# Minibinder design against the glucose PTS transporter subunit IIA

The target is the glucose PTS transporter subunit IIA from Pseudomonas aeruginosa.

Target sequence: MNNKNLALKAPLSGPVMPLNRVPDPVFSSGTLGEGIAIDPLNDCLHAPCAGLVSHLARTRHALSLRADNGAELLLHVGLDTVQLQGEGFEALVEEGARVIEGQPLLRFDLDRVARGSRSLITVMILTNGDGFQVRPLTTNPVEVGAPLLQLSPEKAEQRPANPAPGEGSAQRQVRGRARVAHHGGLHARPAALLRKTAQGFSSQAELHFAGQVASVDSLVGIMGLGVAEQDEVEVICRGEDSEAALDALLAALASEVGGQAVLGRQSRRPTPWLTERHGYDPTWPGGRRTGRGRGDLSRRRQRGGPRRPARGPRQR

Starting binder sequence: MSDEDMTFEQFLKRHGLEDVVFNVPNQVKRYLKKNGYSEDDVKIGYAAAKRYQVKAHMEGYPIEDDD

Predicted structure:
């Protein structure tokens, strides 16, 4: 409840590797979170901690585990293994089950999975990493049950809006708001523009959004605010030239950086969320709705009549 | 209350957002912040969207990057 410290144990035996070496862009890019990979030498996945099985894939190659400290973990056996459609996998637990540390979760046929998939490399990913620091405990091959990752409390990125006493007390402070005009929000290119703009001034500057604060000197901090196109951010500047710095930063936020206007942007394969808003089909258990299945399910679906538009976001 | 266990579908229904299109969890976070939702609701909605994204990936649906 109040203890975010947890040593996750190795769910498999084998050599370990960082996620950025996994030959799968979804895992290696960090899209799903931070974690670690194992090249398995055994055929049974074990629980890295006590918790609740919050989701079990229909094909039994992967599951999510909610640890008692609130960490959400993805355990995914092999790469592209959903395509085996359950062949070579056996679940030893059910969705919703409580498990203890070291409990067998999934069994798999090493030879069949290795021949039918891209790789046996198995990942353990912390998918809700916003409350945790993740630290590997070893780079050596592990045995099931060996300490593998240390989870610990992450210090909040939020800071007081006020400076510490005695640091900025003699300086002018100004603030303003700007609506972000950058396509895709404050991603790497606009974040770099803001930092470069601020470097032309002696003032210190911060962005405030949704109760979070980032220094304009921190690209990671700016990007971590989660600001989208047309979101409004507050800029606070402190220093002798704070008014000029503020004006420049507000203009940089409101100007278009041509990220989307530049031809030759790295085109991602146009692999949309296949069919539905939200990327999830409520009829999933009753049919295949993904393009990967190749099944054509051209059936009329029940769709009630026209719906009223969603109400505004206001709360009373 | 176990609002932190709420599914993404339940979150959308509670807030009347079933007709809003979201492709990635960061879009949910941004939408909720832009539209004046509380910090708790933003946290709950983002976490639910993230769990939805992970489940979608496990079941073979492609997922998008947040670029």
């Amino acid at each position: 409840m109040n203890n975010k410290n947890l040593a996750l144990k190795a769910p498999l035996s084998g050599p370990v590797m960082p996620l950025n070496r996994v030959p799968d862009p979804v895992f290696s890019s960090g899209t799903l979170g931070e974690g670690i990979a194992i090249d398995p030498l055994n055929d049974c996945l074990h629980a890295p901690c006590a918790g609740l099985v919050s989701h079990l894939a229909r094909t039994r190659h992967a599951l999510s585990l909610r640890a008692d400290n609130g960490a959400e973990l993805l355990l995914h056996v092999g790469l592209d293994t959903v395509q085996l459609q359950g062949e070579g996998f056996e679940a030893l637990v059910e969705e919703g089950a409580r498990v203890i540390e070291g409990q067998p979760l999934l069994r798999f046929d090493l030879d069949r999975v290795a021949r039918g998939s891209r790789s046996l490399i198995t990942v353990m990913i912390l998918t809700n990493g916003d409350g945790f620091q993740v630290r590997p405990l070893t780079t050596n091959p592990v045995e099931v049950g060996a300490p593998l990752l240390q989870l610990s409390p992450e210090k909040a990125e939020q800071r007081p809006a006020n400076p510490a006493p005695g640091e900025g007390s003699a300086q002018r402070q100004v603030r303003g708001r700007a609506r972000v005009a950058h396509h895709g929000g404050l991603h790497a290119r606009p974040a770099a523009l803001l930092r470069k703009t601020a470097q032309g001034f002696s003032s210190q500057a911060e962005l405030h959004f949704a109760g979070q604060v980032a220094s304009v000197d921190s690209l990671v901090g700016i990007m971590g605010l989660g600001v989208a196109e047309q979101d409004e951010v507050e800029v606070i500047c402190r220093g002798e030239d704070s008014e000029a710095a503020l004006d420049a930063l507000l203009a940089a936020l409101a100007s278009e950086v041509g990220g989307q206007a530049v031809l030759g942007r790295q085109s991602r394969r146009p692999t949309p969320w296949l069919t539905e808003r939200h990327g999830y089909d409520p009829t999933w258990p009753g049919g295949r709705r993904t393009g990967r299945g190749r099944g054509d399910l051209s059936r009329r679906r029940q769709r009630g009549g026209p719906r009223r538009p969603a109400r505004g976001p206001r709360q009373r | 209350m176990s609002d932190e266990d709420m599914t993404f579908e339940q979150f959308l229904k509670r807030h009347g957002l079933e007709d809003v299109v979201f492709n990635v969890p960061n879009q949910v976070k941004r939408y909720l912040k832009k539209n004046g939702y509380s910090e708790d609701d933003v946290k709950i909605g983002y976490a639910a969207a993230k769990r939805y994204q992970v489940k979608a990936h496990m079941e073979g649906y492609p997922i998008e990057d947040d670029d």

All structures and outcomes here are computed predictions, and none has been checked by experiment.

## Candidate 1

With the starting binder as the template, what do the loop changes Y37I and I63D do together?

Prediction: The pair is expected to reduce affinity. In the template, binder Tyr37 has no lasting contact with the target, while Ile63 rests against target Val26 and Leu32. The candidate cannot be placed reliably, so its contacts are unknown. A charged aspartate would suit that hydrophobic patch poorly, but neither change is tried alone.

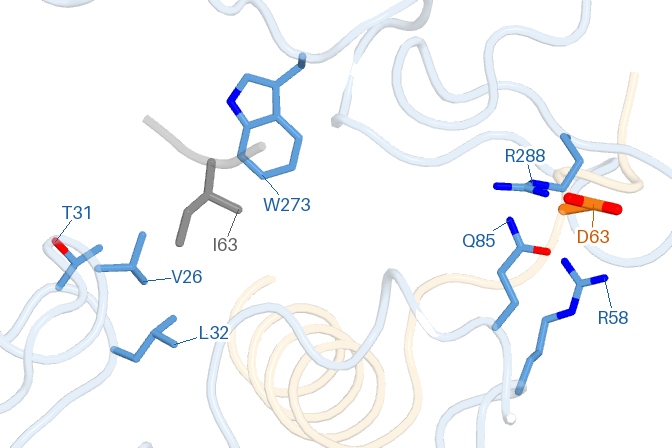
I63D overlaid on the template's pose near target Val26, Thr31 and Leu32, with the old side chain gray, the new one orange and target residues blue. Dashes in these pictures mark polar contacts in a single prediction; the text counts only contacts that most of the models share.

## Candidate 2

How does E59R, a charge reversal in the binder's third helix, affect binding?

Prediction: This candidate is predicted to bind worse. Binder Glu59 hydrogen-bonds to target His55 and the backbone of Arg58, and lies against Ala57. With arginine, no dependable pose emerges. Arginine probably cannot replace the carboxylate as a hydrogen-bond acceptor, and it would bring positive charge close to target Arg58.

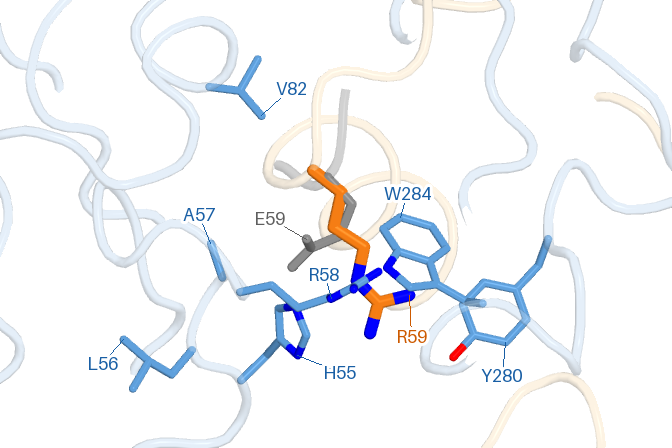
E59R overlaid on the template's pose, with target His55, Ala57 and Arg58.

## Candidate 3

What follows from E18N, which removes a negative charge from a binder loop?

Prediction: The change is predicted to impair binding. Binder Glu18 makes no persistent target contact, yet the asparagine version has no reliable placement. The contacts do not explain this loss.

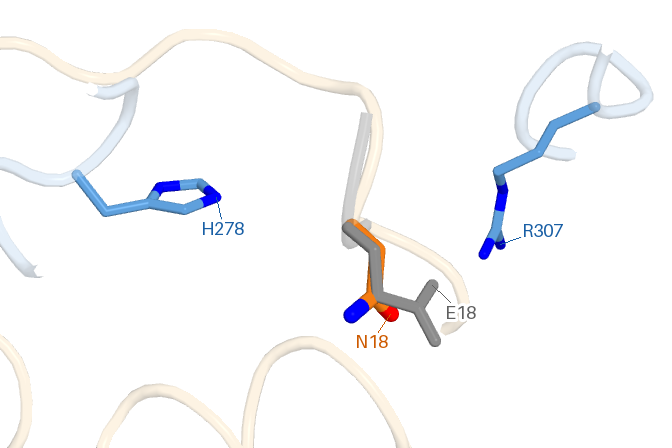
E18N overlaid on the template's pose, with target His278 and Arg307.

## Candidate 4

What happens when V24S puts a small polar side chain in a binder loop?

Prediction: V24S is expected to enhance affinity greatly, and this candidate becomes the template. Binder Val24 only grazes target Trp273, and Ser24 has no stable contact. The binder shifts, however, and its Arg51 gains a salt bridge with target Glu72. The benefit may therefore be indirect, arising from how the whole binder sits.

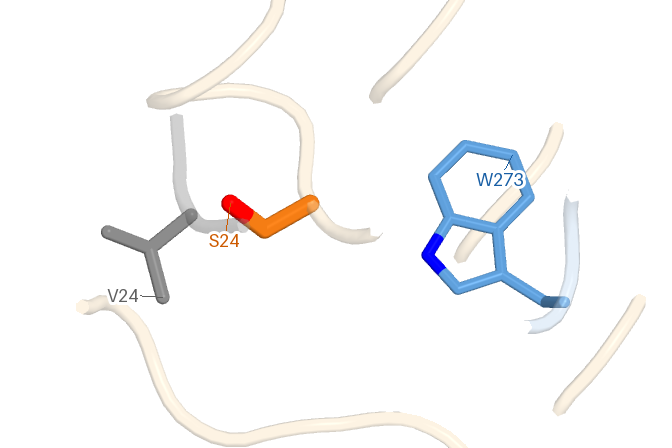
V24S beside target Trp273.

## Candidate 5

How does the binder fare with E59L in its third helix?

Prediction: It is predicted to bind much worse. Leucine is close to glutamate in size, but its side chain cannot make binder Glu59's hydrogen bonds to target His55 and the Arg58 backbone. No trustworthy pose is found. Together with E59R, this suggests that the site needs a hydrogen-bond acceptor as well as bulk.

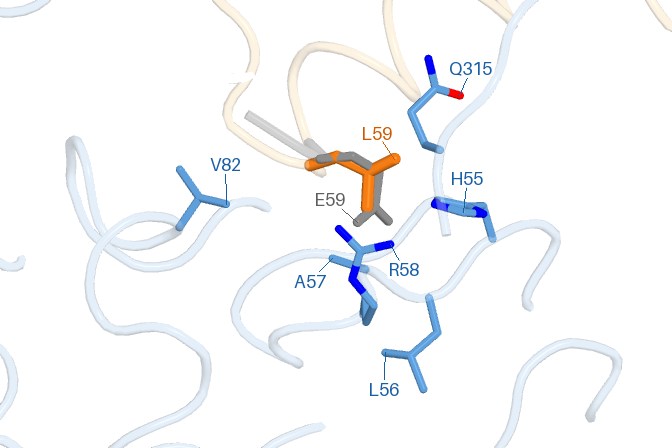
E59L overlaid on the template's pose, with target His55, Ala57 and Arg58.

## Candidate 6

What is the effect of combining G16A, in a loop, with E59S?

Prediction: A large reduction in affinity is expected. Binder Gly16 merely brushes target Arg308 in the template, and the candidate's position is uncertain. Serine can form hydrogen bonds, but it is uncharged and probably too short to reach Glu59's partners, target His55 and Arg58. Alanine could also restrict the loop, so the loss cannot be assigned to either change.

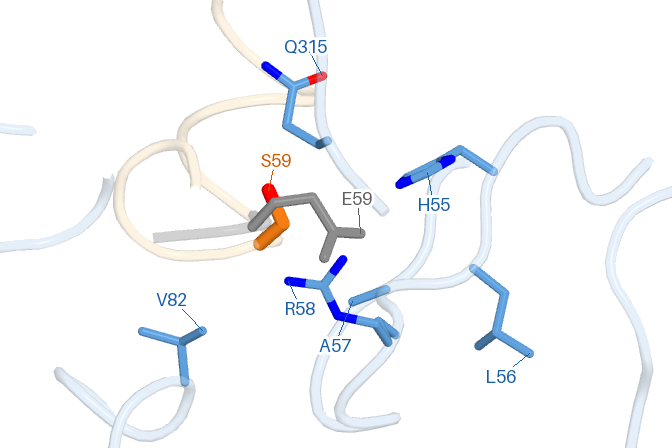
E59S overlaid on the template's pose, with target His55, Ala57 and Arg58.

## Candidate 7

What does A49E, a longer and charged side chain in the third helix, do to binding?

Prediction: A49E is predicted to impair binding severely. Binder Ala49 has no regular target partner, and the glutamate version yields no convincing pose. Contacts offer no explanation, though a large charged group might disturb the packing around this helix.

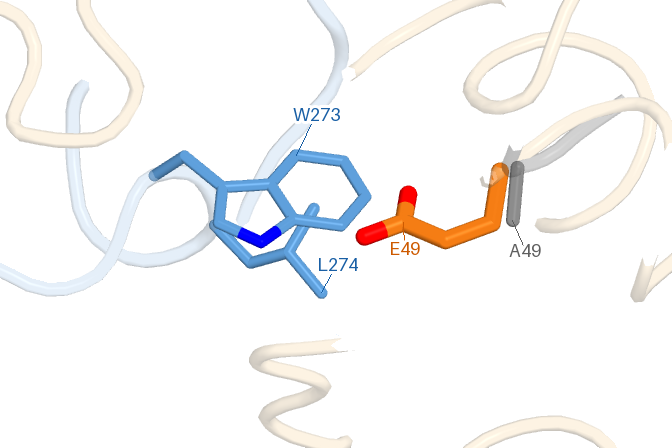
A49E overlaid on the template's pose, with target Trp273 and Leu274.

## Candidate 8

How does R51H, also in the third helix, compare with the template?

Prediction: The candidate is predicted to bind worse. Binder Arg51 lies against target Glu72 and forms a salt bridge with it, despite sitting near the like-charged target Arg66. His51, shorter and mostly neutral, only skims Glu72 in a shifted pose. The lost salt bridge seems to outweigh any relief from repulsion.

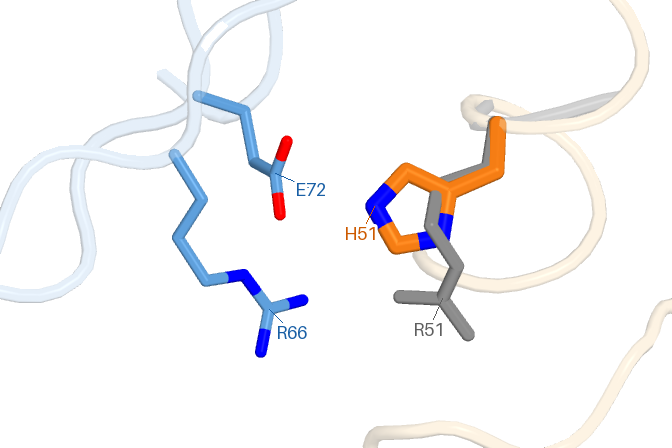
R51H near target Arg66 and Glu72, with the template overlaid on the new pose.

## Candidate 9

What comes of making the loop changes G16E and F22L together?

Prediction: Together they are expected to reduce affinity sharply. Binder Gly16's faint contact with target Arg308 disappears with glutamate, position 22 has no sustained target contact as either residue, and the pose moves. This hardly accounts for so large a loss. Either change might disturb the binder's own fold.

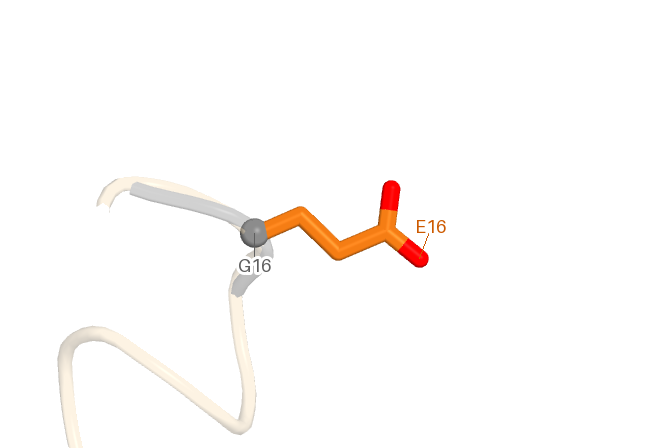
G16E, with the template overlaid on the new pose and no target residue near enough to draw.

## Candidate 10

What happens when R51Y places an aromatic ring in the third helix?

Prediction: R51Y is predicted to impair binding. The binder adopts a different pose, in which Tyr51 hydrogen-bonds to the backbone of target Ser54 and presses against Ser54 and Glu72. Like histidine, it gives up the salt bridge to Glu72, and the new contacts apparently do not compensate.

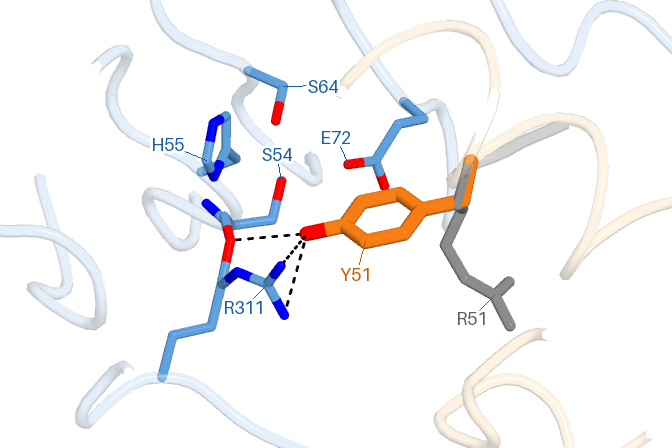
R51Y near target Ser54 and Glu72, with the template overlaid on the new pose.

## Candidate 11

How does E59L behave when joined by the loop change Y61F?

Prediction: This candidate is predicted to bind far worse than the template, and it lacks a reliable pose. Binder Tyr61 leans on target Trp284, and phenylalanine keeps the ring while dropping the hydroxyl. Leucine again removes Glu59's hydrogen-bonding group. E59L alone already gives a large predicted loss, so little can be learned about Y61F.

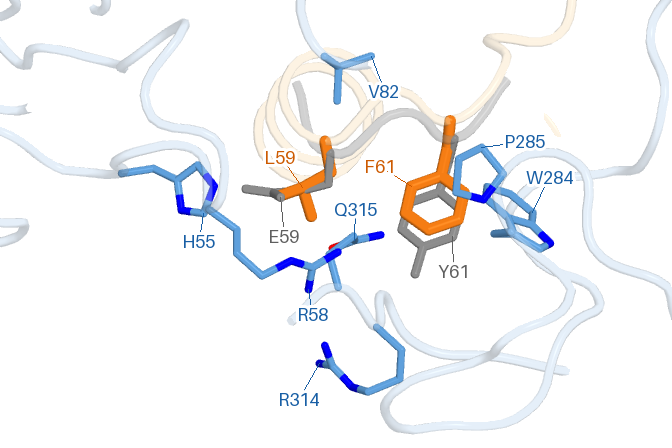
E59L and Y61F overlaid on the template's pose, with target His55, Arg58 and Trp284.

## Candidate 12

What does H57F, an exchange of rings in the third helix, do?

Prediction: H57F is predicted to improve binding and is carried into the template. Binder His57 nestles against target Val26, Phe27 and Leu32, and Phe57 keeps those partners as the pose shifts. A nonpolar ring probably suits this hydrophobic patch better, since it buries no polar nitrogens.

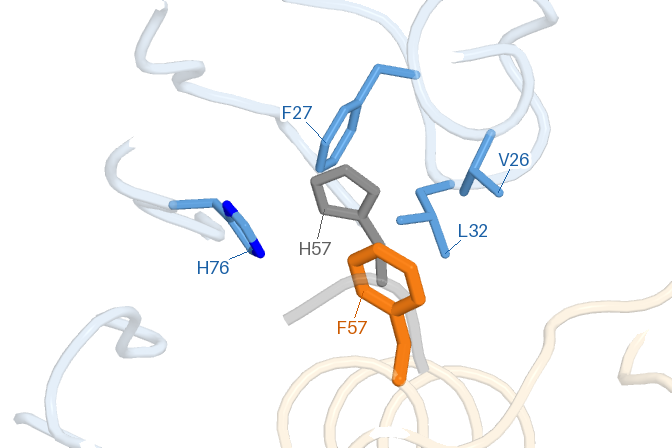
H57F with target Val26, Phe27, Leu32 and His76.

## Candidate 13

What results from pairing N26K, in the second helix, with D65I, in the C-terminal loop?

Prediction: The pair is expected to enhance affinity, and both changes join the template. Binder position 26 has no steady contact before or after. Asp65 also has none, whereas Ile65 settles against target Pro25 and Val26. The pose adjusts, bringing binder Phe57 against target His76, while binder Asp66 meets target Thr31 and forms a backbone hydrogen bond to it. Wider hydrophobic coverage by Ile65 is a plausible cause, but no candidate separates it from N26K.

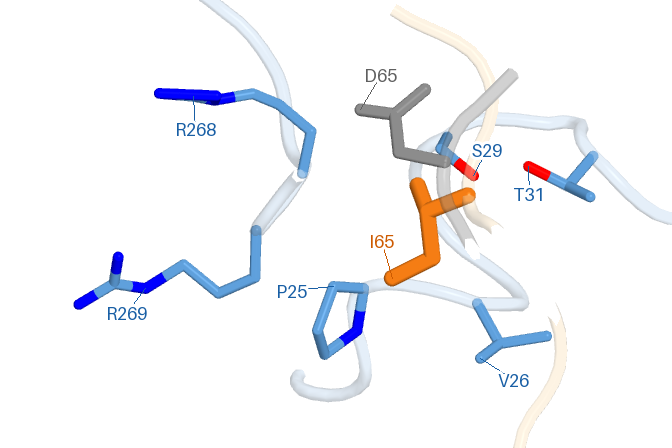
D65I near target Pro25, Val26 and Thr31, with the template overlaid on the new pose.

## Candidate 14

How does P62F, in the loop after the third helix, affect the binder?

Prediction: Affinity is expected to stay about the same, and the template is retained. Binder Pro62 sits against target His278, while Phe62 only lightly touches target Arg277 in a shifted pose. The larger ring appears to find no snug site.

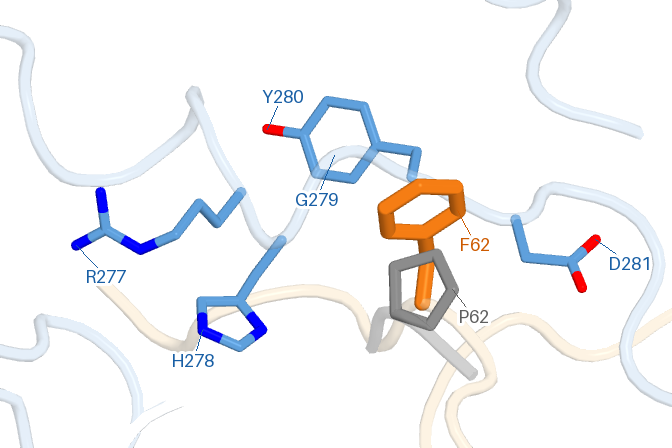
P62F near target Arg277 and His278, with the template overlaid on the new pose.

## The resulting design

The best design is candidate 13, carrying V24S, N26K, H57F and D65I. It is predicted to bind far better than the starting binder, with a confidently modelled interface.

Final binder sequence: MSDEDMTFEQFLKRHGLEDVVFNSPKQVKRYLKKNGYSEDDVKIGYAAAKRYQVKAFMEGYPIEIDD

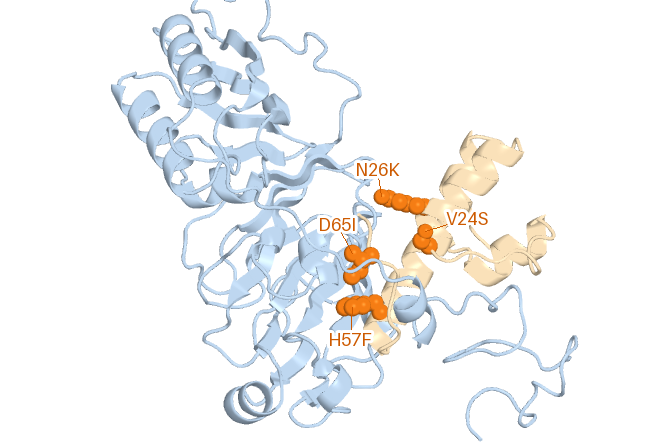
The final complex, with the target pale blue, the binder pale orange and side chains that differ from the start as orange spheres.

## What this target wants from a binder

The predictions favor an interface carried by the binder's third helix and the following loop. Nonpolar side chains at binder positions 57, 63 and 65 cover target Pro25, Val26, Phe27 and Leu32, with the clearest evidence for phenylalanine at 57. Binder Val54 and Met58 add hydrophobic packing around target Leu74, although neither is varied.

Charged partners flank this core. Binder position 59 favors glutamate, which hydrogen-bonds to target His55 and, in the final model, also forms a salt bridge with Arg58. Position 51 favors arginine, reaching target Glu72. Away from the main contacts, serine is strongly preferred to valine at binder position 24, perhaps through its effect on the pose.

The predictions argue against replacing Glu59 or Arg51 and, less certainly, against a negative charge at position 63. They also caution against treating residues without target contacts as free to vary, since E18N and A49E are both expected to reduce affinity.